Edits to a minibinder against pyridoxamine 5'-phosphate oxidase

The starting design is a 72-residue, three-helix minibinder that lays its first helix across the strands of Streptomyces pyridoxamine 5'-phosphate oxidase, with its second helix alongside. Every structure and every effect on binding described here is computed, and none is measured.

Target: MYRNDGFLELGRQECLRRLSTADVGRVVFTRDALPAVLPVHFSVDGDGAVLLRTSAASEMARAVDGAVIAFEADEVDAAAHSGWSVVVTGPASVVTDPVDRQRLIRTGPRSWVARPADLFVRIEPELVTGHELRGGQDSYGVSWPP

Starting design: HPPLSPDEKRELDRLVVEAAAAILQLGVRDGDWDAYNRTLAELATLARQGADGDRGAIEAIREMIRELRRRL

Structure prediction before any mutation:
């Protein structure tokens, strides 16, 4: 749905499609009741679930297992005033099945420093919201000379 | 303030996550990182007060969410 301030609300399917084009986002969770926001590598599986990759020593994986958390990813071109942002909210769990874990090591989210002991977290997309920012020029692209 | 029940703790955690995600989405949309940081710090203060049993702080988080969503 289009908004007057130049932001378009995206439907669920379009949100998940946009997420599939990126590989880094931010997980939003609580640590001792306080908000925490951390960058993570992610991918989206065929069912629309968000898959995070994190260190086995990570406090994040312990904090989010069994909790409802949020995940945000975006692409913004500040010069063109265009882009999108998507938030997925839902229950999270650490992937423990060894077959699933091995598959994710091979084909899941990558990290810049890949470690065989990394953990994977699955977020079910219970609520999906997103916006598209359209550029500051209309489709005619008019700019006036000085 | 009476301590939070387990259900109240889960609700507080859910509210804090919801508010933080909205604050982040507005920060990304608007590029106003000073407002992002101030609002996130305010949320952290309310969350600590709520965790200590202050239900007024929990209700303030609900109001923050409503205002953030009106702006989104």
């Amino acid at each position: 749905m289009y908004r007057n301030d130049g932001f378009l609300e995206l439907g669920r399917q379009e949100c998940l499609r946009r997420l599939s084009t990126a590989d880094v986002g931010r997980v939003v969770f609580t640590r001792d009741a306080l908000p925490a926001v951390l960058p993570v590598h992610f991918s989206v599986d065929g069912d629309g679930a968000v898959l995070l990759r994190t260190s086995a020593a990570s406090e994040m994986a312990r904090a989010v297992d069994g909790a409802v958390i949020a995940f945000e990813a975006d692409e913004v071109d500040a010069a063109a005033h265009s882009g999108w942002s998507v938030v997925v909210t839902g229950p999270a769990s650490v992937v423990t099945d060894p077959v699933d874990r091995q598959r994710l090591i091979r084909t899941g989210p990558r990290s810049w420093v890949a470690r065989p002991a990394d953990l994977f977290v699955r977020i079910e997309p219970e609520l999906v919201t997103g916006h598209e920012l359209r550029g500051g020029q209309d489709s005619y692209g008019v700019s006036w000379p000085p | 303030h009476p301590p939070l029940s387990p259900d109240e703790k889960r609700e507080l955690d859910r509210l804090v996550v919801e508010a933080a995600a909205a604050i982040l989405q507005l920060g990304v949309r608007d590029g106003d990182w000073d407002a992002y940081n101030r609002t996130l710090a305010e949320l952290a203060t309310l969350a600590r007060q709520g965790a200590d049993g202050d239900r007024g702080a929990i209700e303030a988080i609900r109001e923050m969410i409503r205002e953030l969503r009106r702006r989104l």

On the binder's first helix, D13 hydrogen-bonds to target T30, R14 forms a salt bridge with target E126, and V16 and V17 cover a patch around target F29, T30, P35, I69 and A70. Further along, binder L24, Q25, V28 and R29 meet target E72, V87, D74 and F7, respectively. The second helix gathers L40, L43 and A44 around target P35, and the binder's terminal L72 reaches target H131. Each step makes two edits to the parent, the best design so far, and is compared with it.

The first step makes D13E and A21M. Binder D13 hydrogen-bonds to target T30, while A21 only grazes target V28, A70 and V87. The variant ranks worse and is dropped. It has no reliable placement on the target, so its contacts cannot be read. Both edits lengthen a side chain facing the strands, which may hold the helix away from them.

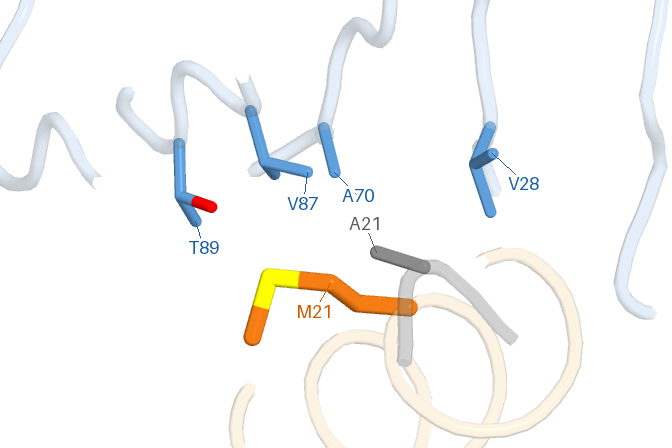
Binder edit A21M beside target V28, A70, V87 and T89, with the old side chain gray, the new one orange and target residues blue. Throughout, dashed lines are the polar contacts of just the one model drawn; the text counts only contacts that most of the models share.

Step 2 tries V28I and L43M, where binder V28 rests on target D74 and L43 on target P35. Predicted binding is reduced, and the model cannot settle on a complex. Both edits keep a hydrophobic side chain, so shape may matter at one or both sites.

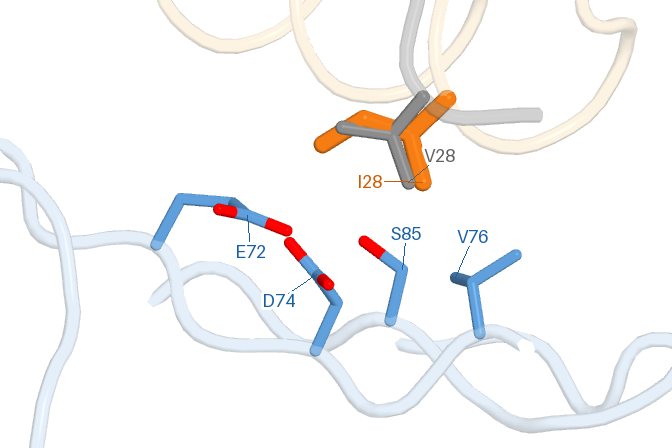
Binder edit V28I with target E72, D74, V76 and S85.

Q25K and R29M follow in step 3. Binder Q25 lies against target V87, and R29 against target F7. The pair is predicted to be neutral, so the parent stays. K25 keeps target V87, adds S85 and hydrogen-bonds to H131, while M29 touches target F7, S85 and L133. The added contacts bring no net gain, and the two edits could be offsetting each other.

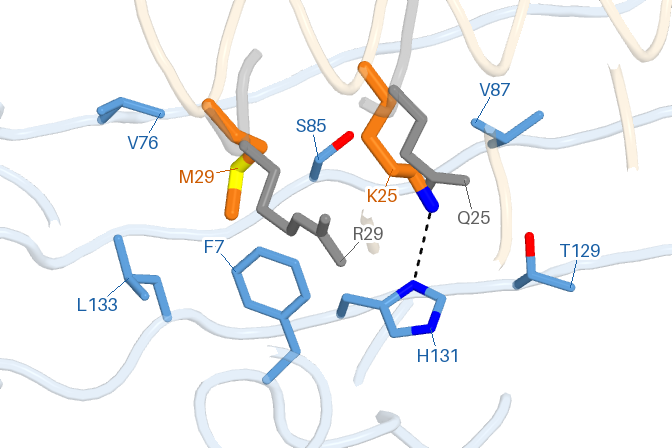
Binder edits Q25K and R29M among target F7, S85, V87, H131 and L133.

Step 4 combines V17A with R71W. Binder V17 nestles against target F29, I69 and A70, whereas R71, on the third helix, has no lasting partner. This design comes out behind in the prediction, with its position on the target uncertain. Alanine probably leaves the hydrophobic patch underfilled, though the bulky tryptophan could also contribute.

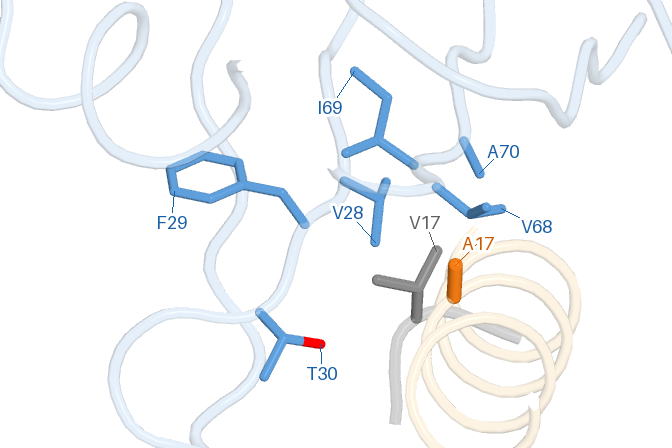
Binder edit V17A near target F29, I69 and A70.

In step 5 the edits are D13N and D30Y. Binder D13 is the hydrogen-bond partner of target T30, and D30, at the end of the first helix, makes no consistent contact. The variant is predicted to bind much more tightly and becomes the parent. N13 keeps the bond to target T30 and adds one to the backbone of target V68. Y30 lies against target F7 and W144, and binder L26 and A35 now meet W144 too. Asparagine can donate a hydrogen bond where aspartate cannot, and tyrosine offers a broad face to the target's aromatic rings. Either could explain the gain, and the step does not separate them.

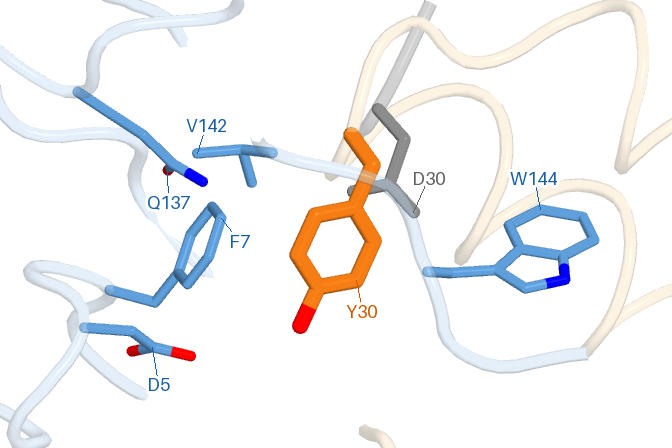
Binder edit D30Y with target D5, F7, V142 and W144.

Step 6 makes L24H and Q25Y at the neighbouring binder positions that touch target E72 and V87, respectively. The pair is predicted to be strongly deleterious and is discarded. No trustworthy complex emerges. Two rigid rings may be hard to fit where the helix runs close to the strands.

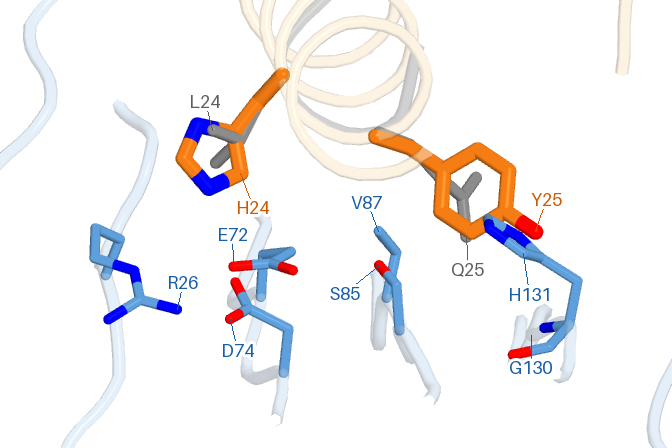
Binder edits Q25Y and L24H, laid onto the parent's pose, near target R26, E72, V87 and H131.

A51S and L72I make up step 7. Binder A51 brushes target A33, and in this parent L72 only skims target R3. The result ranks worse. S51 remains at the margin of target A33, while I72 contacts target H131 and forms a backbone hydrogen bond with it. These contacts do not explain the decline.

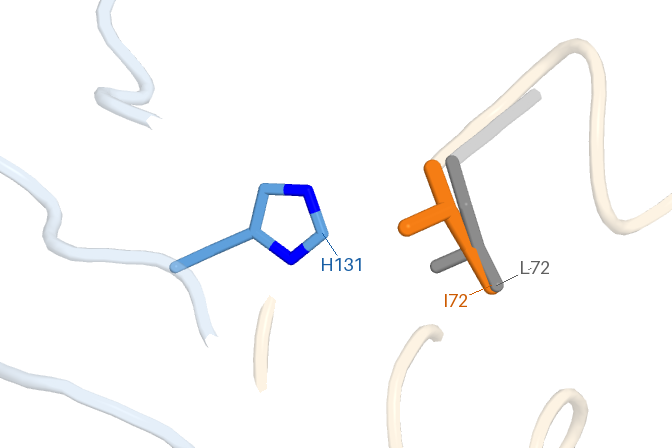
Binder edit L72I beside target H131.

Step 8 pairs Y36F with L72E. Binder Y36 lightly touches target V37 and W144, and L72 is at the fringe of target R3. Predicted binding is reduced. F36 sits against target W144, E72 makes a backbone hydrogen bond to target R3, and binder Y30 gains target S143. Losing the tyrosine hydroxyl might cost something, but the contacts show no clear cause.

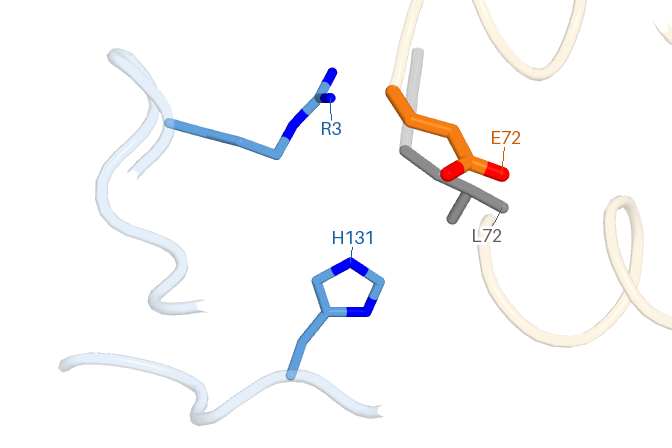
Binder edit L72E with target R3 and H131.

Step 9 introduces Q25L and Y30M, replacing the binder glutamine on target V87 and the tyrosine between target F7 and W144. The design falls far behind in the prediction and has no dependable binding arrangement. Methionine may be a poor substitute for a ring among aromatic partners, and branched leucine may not fit where glutamine does.

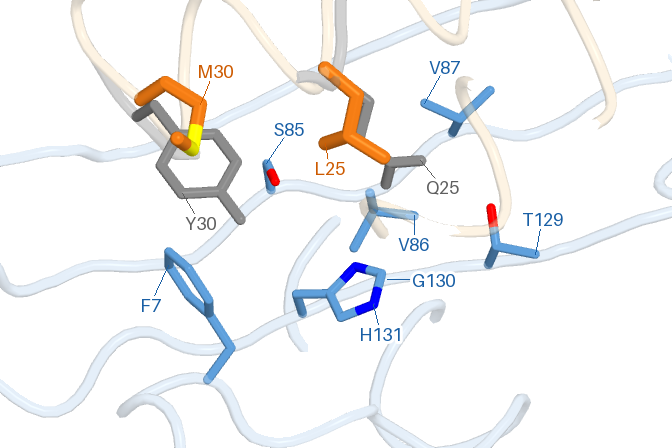
Binder edits Y30M and Q25L near target F7, S85, V87 and H131.

In step 10, A51M and R71Y enlarge or reshape two peripheral binder residues: A51 grazes target A33, and R71 grazes target R3, P145 and P146. The variant ranks much worse. M51 now presses on target A33 and Y71 on target P145, so closer contact is not enough. Bulk at these edges may disturb the fit elsewhere, though the contacts do not show this.

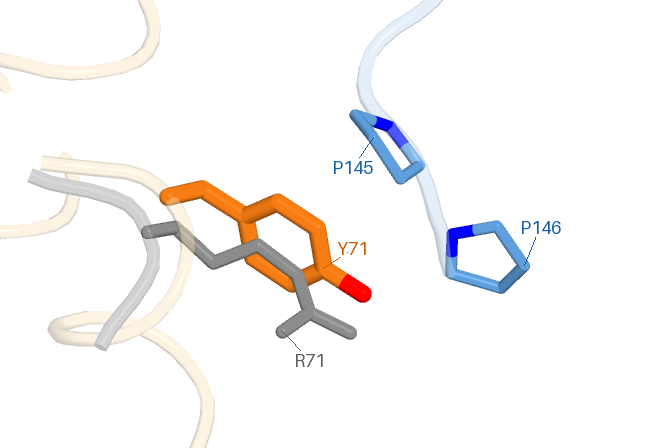
Binder edit R71Y beside target P145 and P146.

Step 11 tests I23M and L26N. Both sites face target W144, binder I23 lightly and L26 more fully. The edits are predicted to be deleterious. Neither new residue holds a contact, and binder Y30 and A35 also lose target W144, although binder A21 gains target V87 and L72 gains target H131. This suggests that the hydrophobic residues around the tryptophan hold it as a group, and that a polar replacement can loosen the whole cluster.

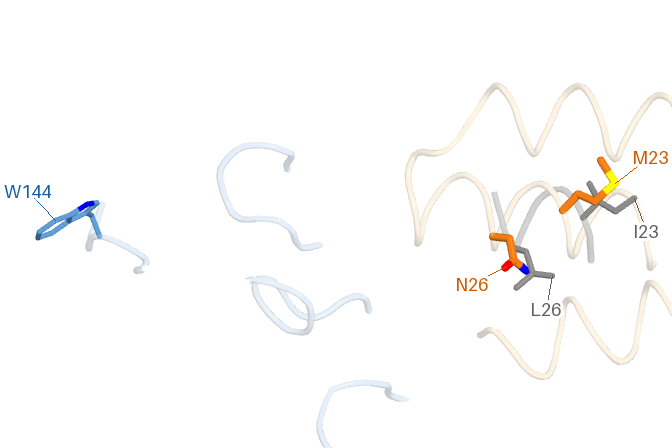
Binder edits L26N and I23M with target W144.

V16A and Y36W come in step 12. Binder V16 covers target T30 and P35, and Y36 just reaches target V37 and W144. Predicted binding is sharply reduced, leaving the binder without a well-defined position. Shrinking the valine could open a gap, and the larger ring could crowd target W144.

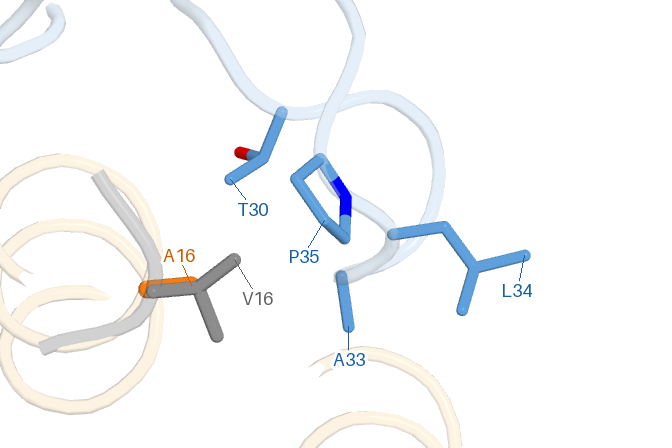
Binder edit V16A near target T30, A33, L34 and P35.

Step 13 makes A20S and L26D. Binder A20 sits just off target V28 and P35, while L26 leans on target W144. The variant is predicted to bind far more weakly, and its placement is unreliable. Both edits put polar groups against nonpolar surface. As with asparagine earlier, aspartate at 26 probably fails to support the tryptophan.

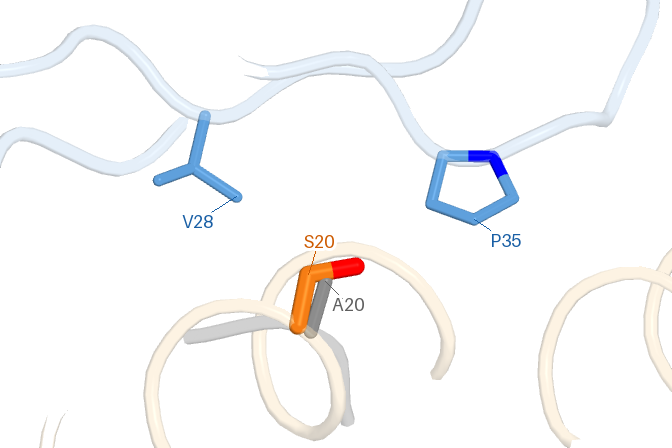
Binder edit A20S beside target V28 and P35.

Step 14 changes two binder alanines with A20V and A44S. A20 has slight contact with target V28 and P35, and A44 rests on P35. The pair ranks worse. V20 now meets both target residues fully, and S44 stays on the proline. The valine may overfill a tight space, or the serine hydroxyl may be poorly accommodated beside the nonpolar ring.

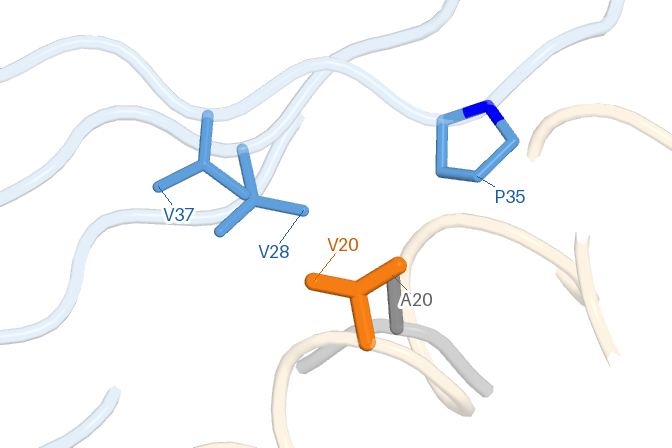
Binder edit A20V with target V28, P35 and V37.

A20P and L24K form step 15, altering the binder alanine near target V28 and P35 and the leucine on target E72. The outcome is strongly deleterious in the prediction, and no convincing complex forms. Proline likely disrupts the middle of the helix. Lysine could in principle pair with target E72, but target R26 is also nearby and might repel it.

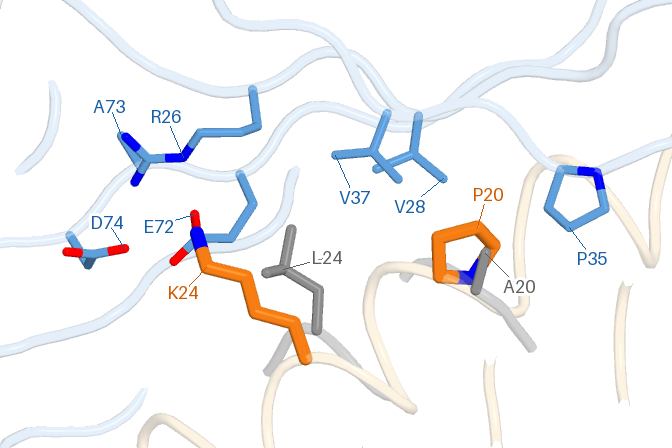
Binder edits L24K and A20P, laid onto the parent's pose, near target R26, V28, P35 and E72.

Step 16 brings Y30Q and R71A. Binder Y30 bridges target F7 and W144, and R71 skims target R3, P145 and P146. The variant comes out behind in the prediction. Q30 touches target V142 and W144, hydrogen-bonding to the backbone of the former and to the latter, but no longer meets F7. A71 only brushes target V142 and S143. Together with the methionine variant, this hints that an aromatic ring suits position 30, though neither change is tested alone.

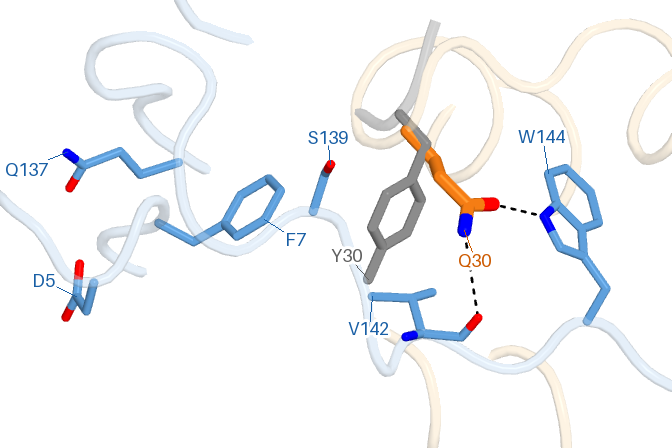
Binder edit Y30Q with target F7, V142 and W144.

In step 17, L24I and A35N replace the binder residues on target E72 and W144, respectively. The design is predicted to bind more weakly. I24 keeps target E72 and adds V37, while N35 keeps target W144 and hydrogen-bonds to S143. The contacts offer no explanation, but isoleucine and asparagine both favor helices less than the residues they replace.

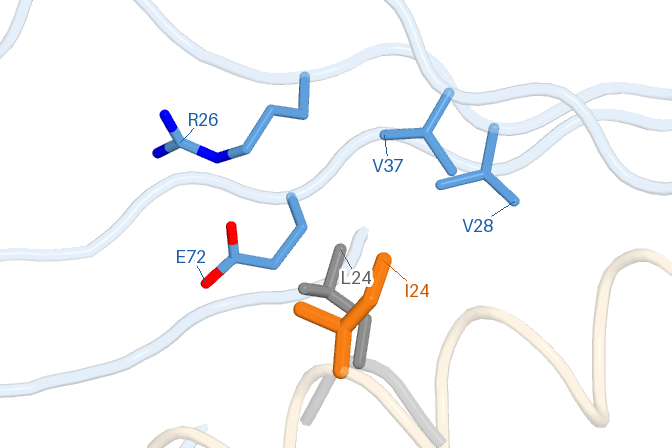
Binder edit L24I among target R26, V28, V37 and E72.

Step 18 makes R29H and R71S. In this parent, binder R29 touches target F7 and H131 and forms a salt bridge with target D5, but also lies near the like charge of target R3. Binder R71 is at the edge of target R3, P145 and P146. Predicted binding is greatly improved, and the variant becomes the parent. H29 keeps target F7 and H131, adds L133 and hydrogen-bonds to S85, while S71 settles on target P145. Removing positive charge near target R3 may help, but earlier pairs that removed either arginine brought no gain. The fit of a compact, hydrogen-bonding ring at 29 may therefore matter, although serine's share is unknown.

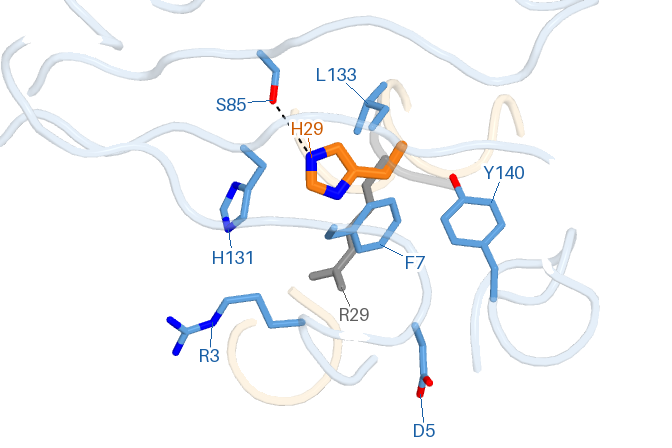
Binder edit R29H with target R3, D5, F7, S85, H131 and L133.

Step 19 tries Q25N and L43V, shortening the binder side chains on target V87 and P35. The variant ranks far worse and is not kept. The model cannot place it with confidence. The shorter residues may fail to reach their partners, and both are less suited to a helix.

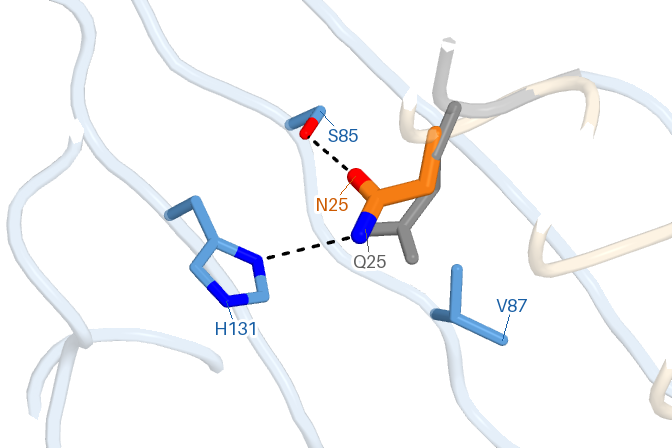
Binder edit Q25N near target S85, V87 and H131.

The best design overall is the one from step 18, carrying D13N, R29H, D30Y and R71S. It ranks far better than the start, and its interface is predicted with confidence.

Final design: HPPLSPDEKRELNRLVVEAAAAILQLGVHYGDWDAYNRTLAELATLARQGADGDRGAIEAIREMIRELRRSL

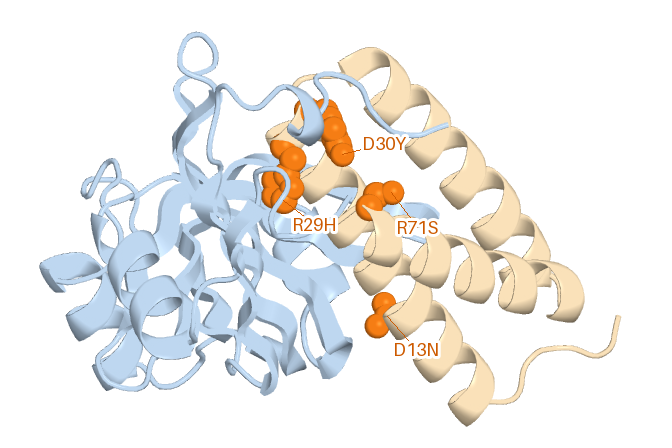
The final complex, with the target pale blue, the binder pale orange and the side chains that differ from the start as orange spheres.

Because every edit comes in a pair, the preferences at single positions remain inferences. Along the target's strands, the predictions favor a closely fitted first helix. Binder N13 supplies hydrogen bonds to target T30 and the V68 backbone, V16 and V17 supply medium hydrophobic side chains, and A20 stays small and nonpolar. Binder L24 lies on target R26 and E72, and V28 on target D74. Position 25, over target V87, seems to suit a long, unbranched side chain with a polar tip, glutamine or possibly lysine. On the second helix, binder L40, L43 and A44 give target P35 a nonpolar seat.

At the far end of the first helix, the predictions favor histidine at binder position 29, among target F7, S85, H131 and L133, and tyrosine at 30, spanning target F7 and W144. Binder L26, D32, A35, Y36 and T39 complete the surroundings of that tryptophan, and a small serine at 71 meets target P145.

The predictions argue against trimming binder V16 or V17, replacing A20 or L24, making position 26 polar, giving up the ring at 30, or putting a large aromatic at 71. Added contacts alone are a poor guide, since several variants gain them and still rank worse. The favored design keeps the original hydrophobic fit along the strands and extends it around target F7 and W144.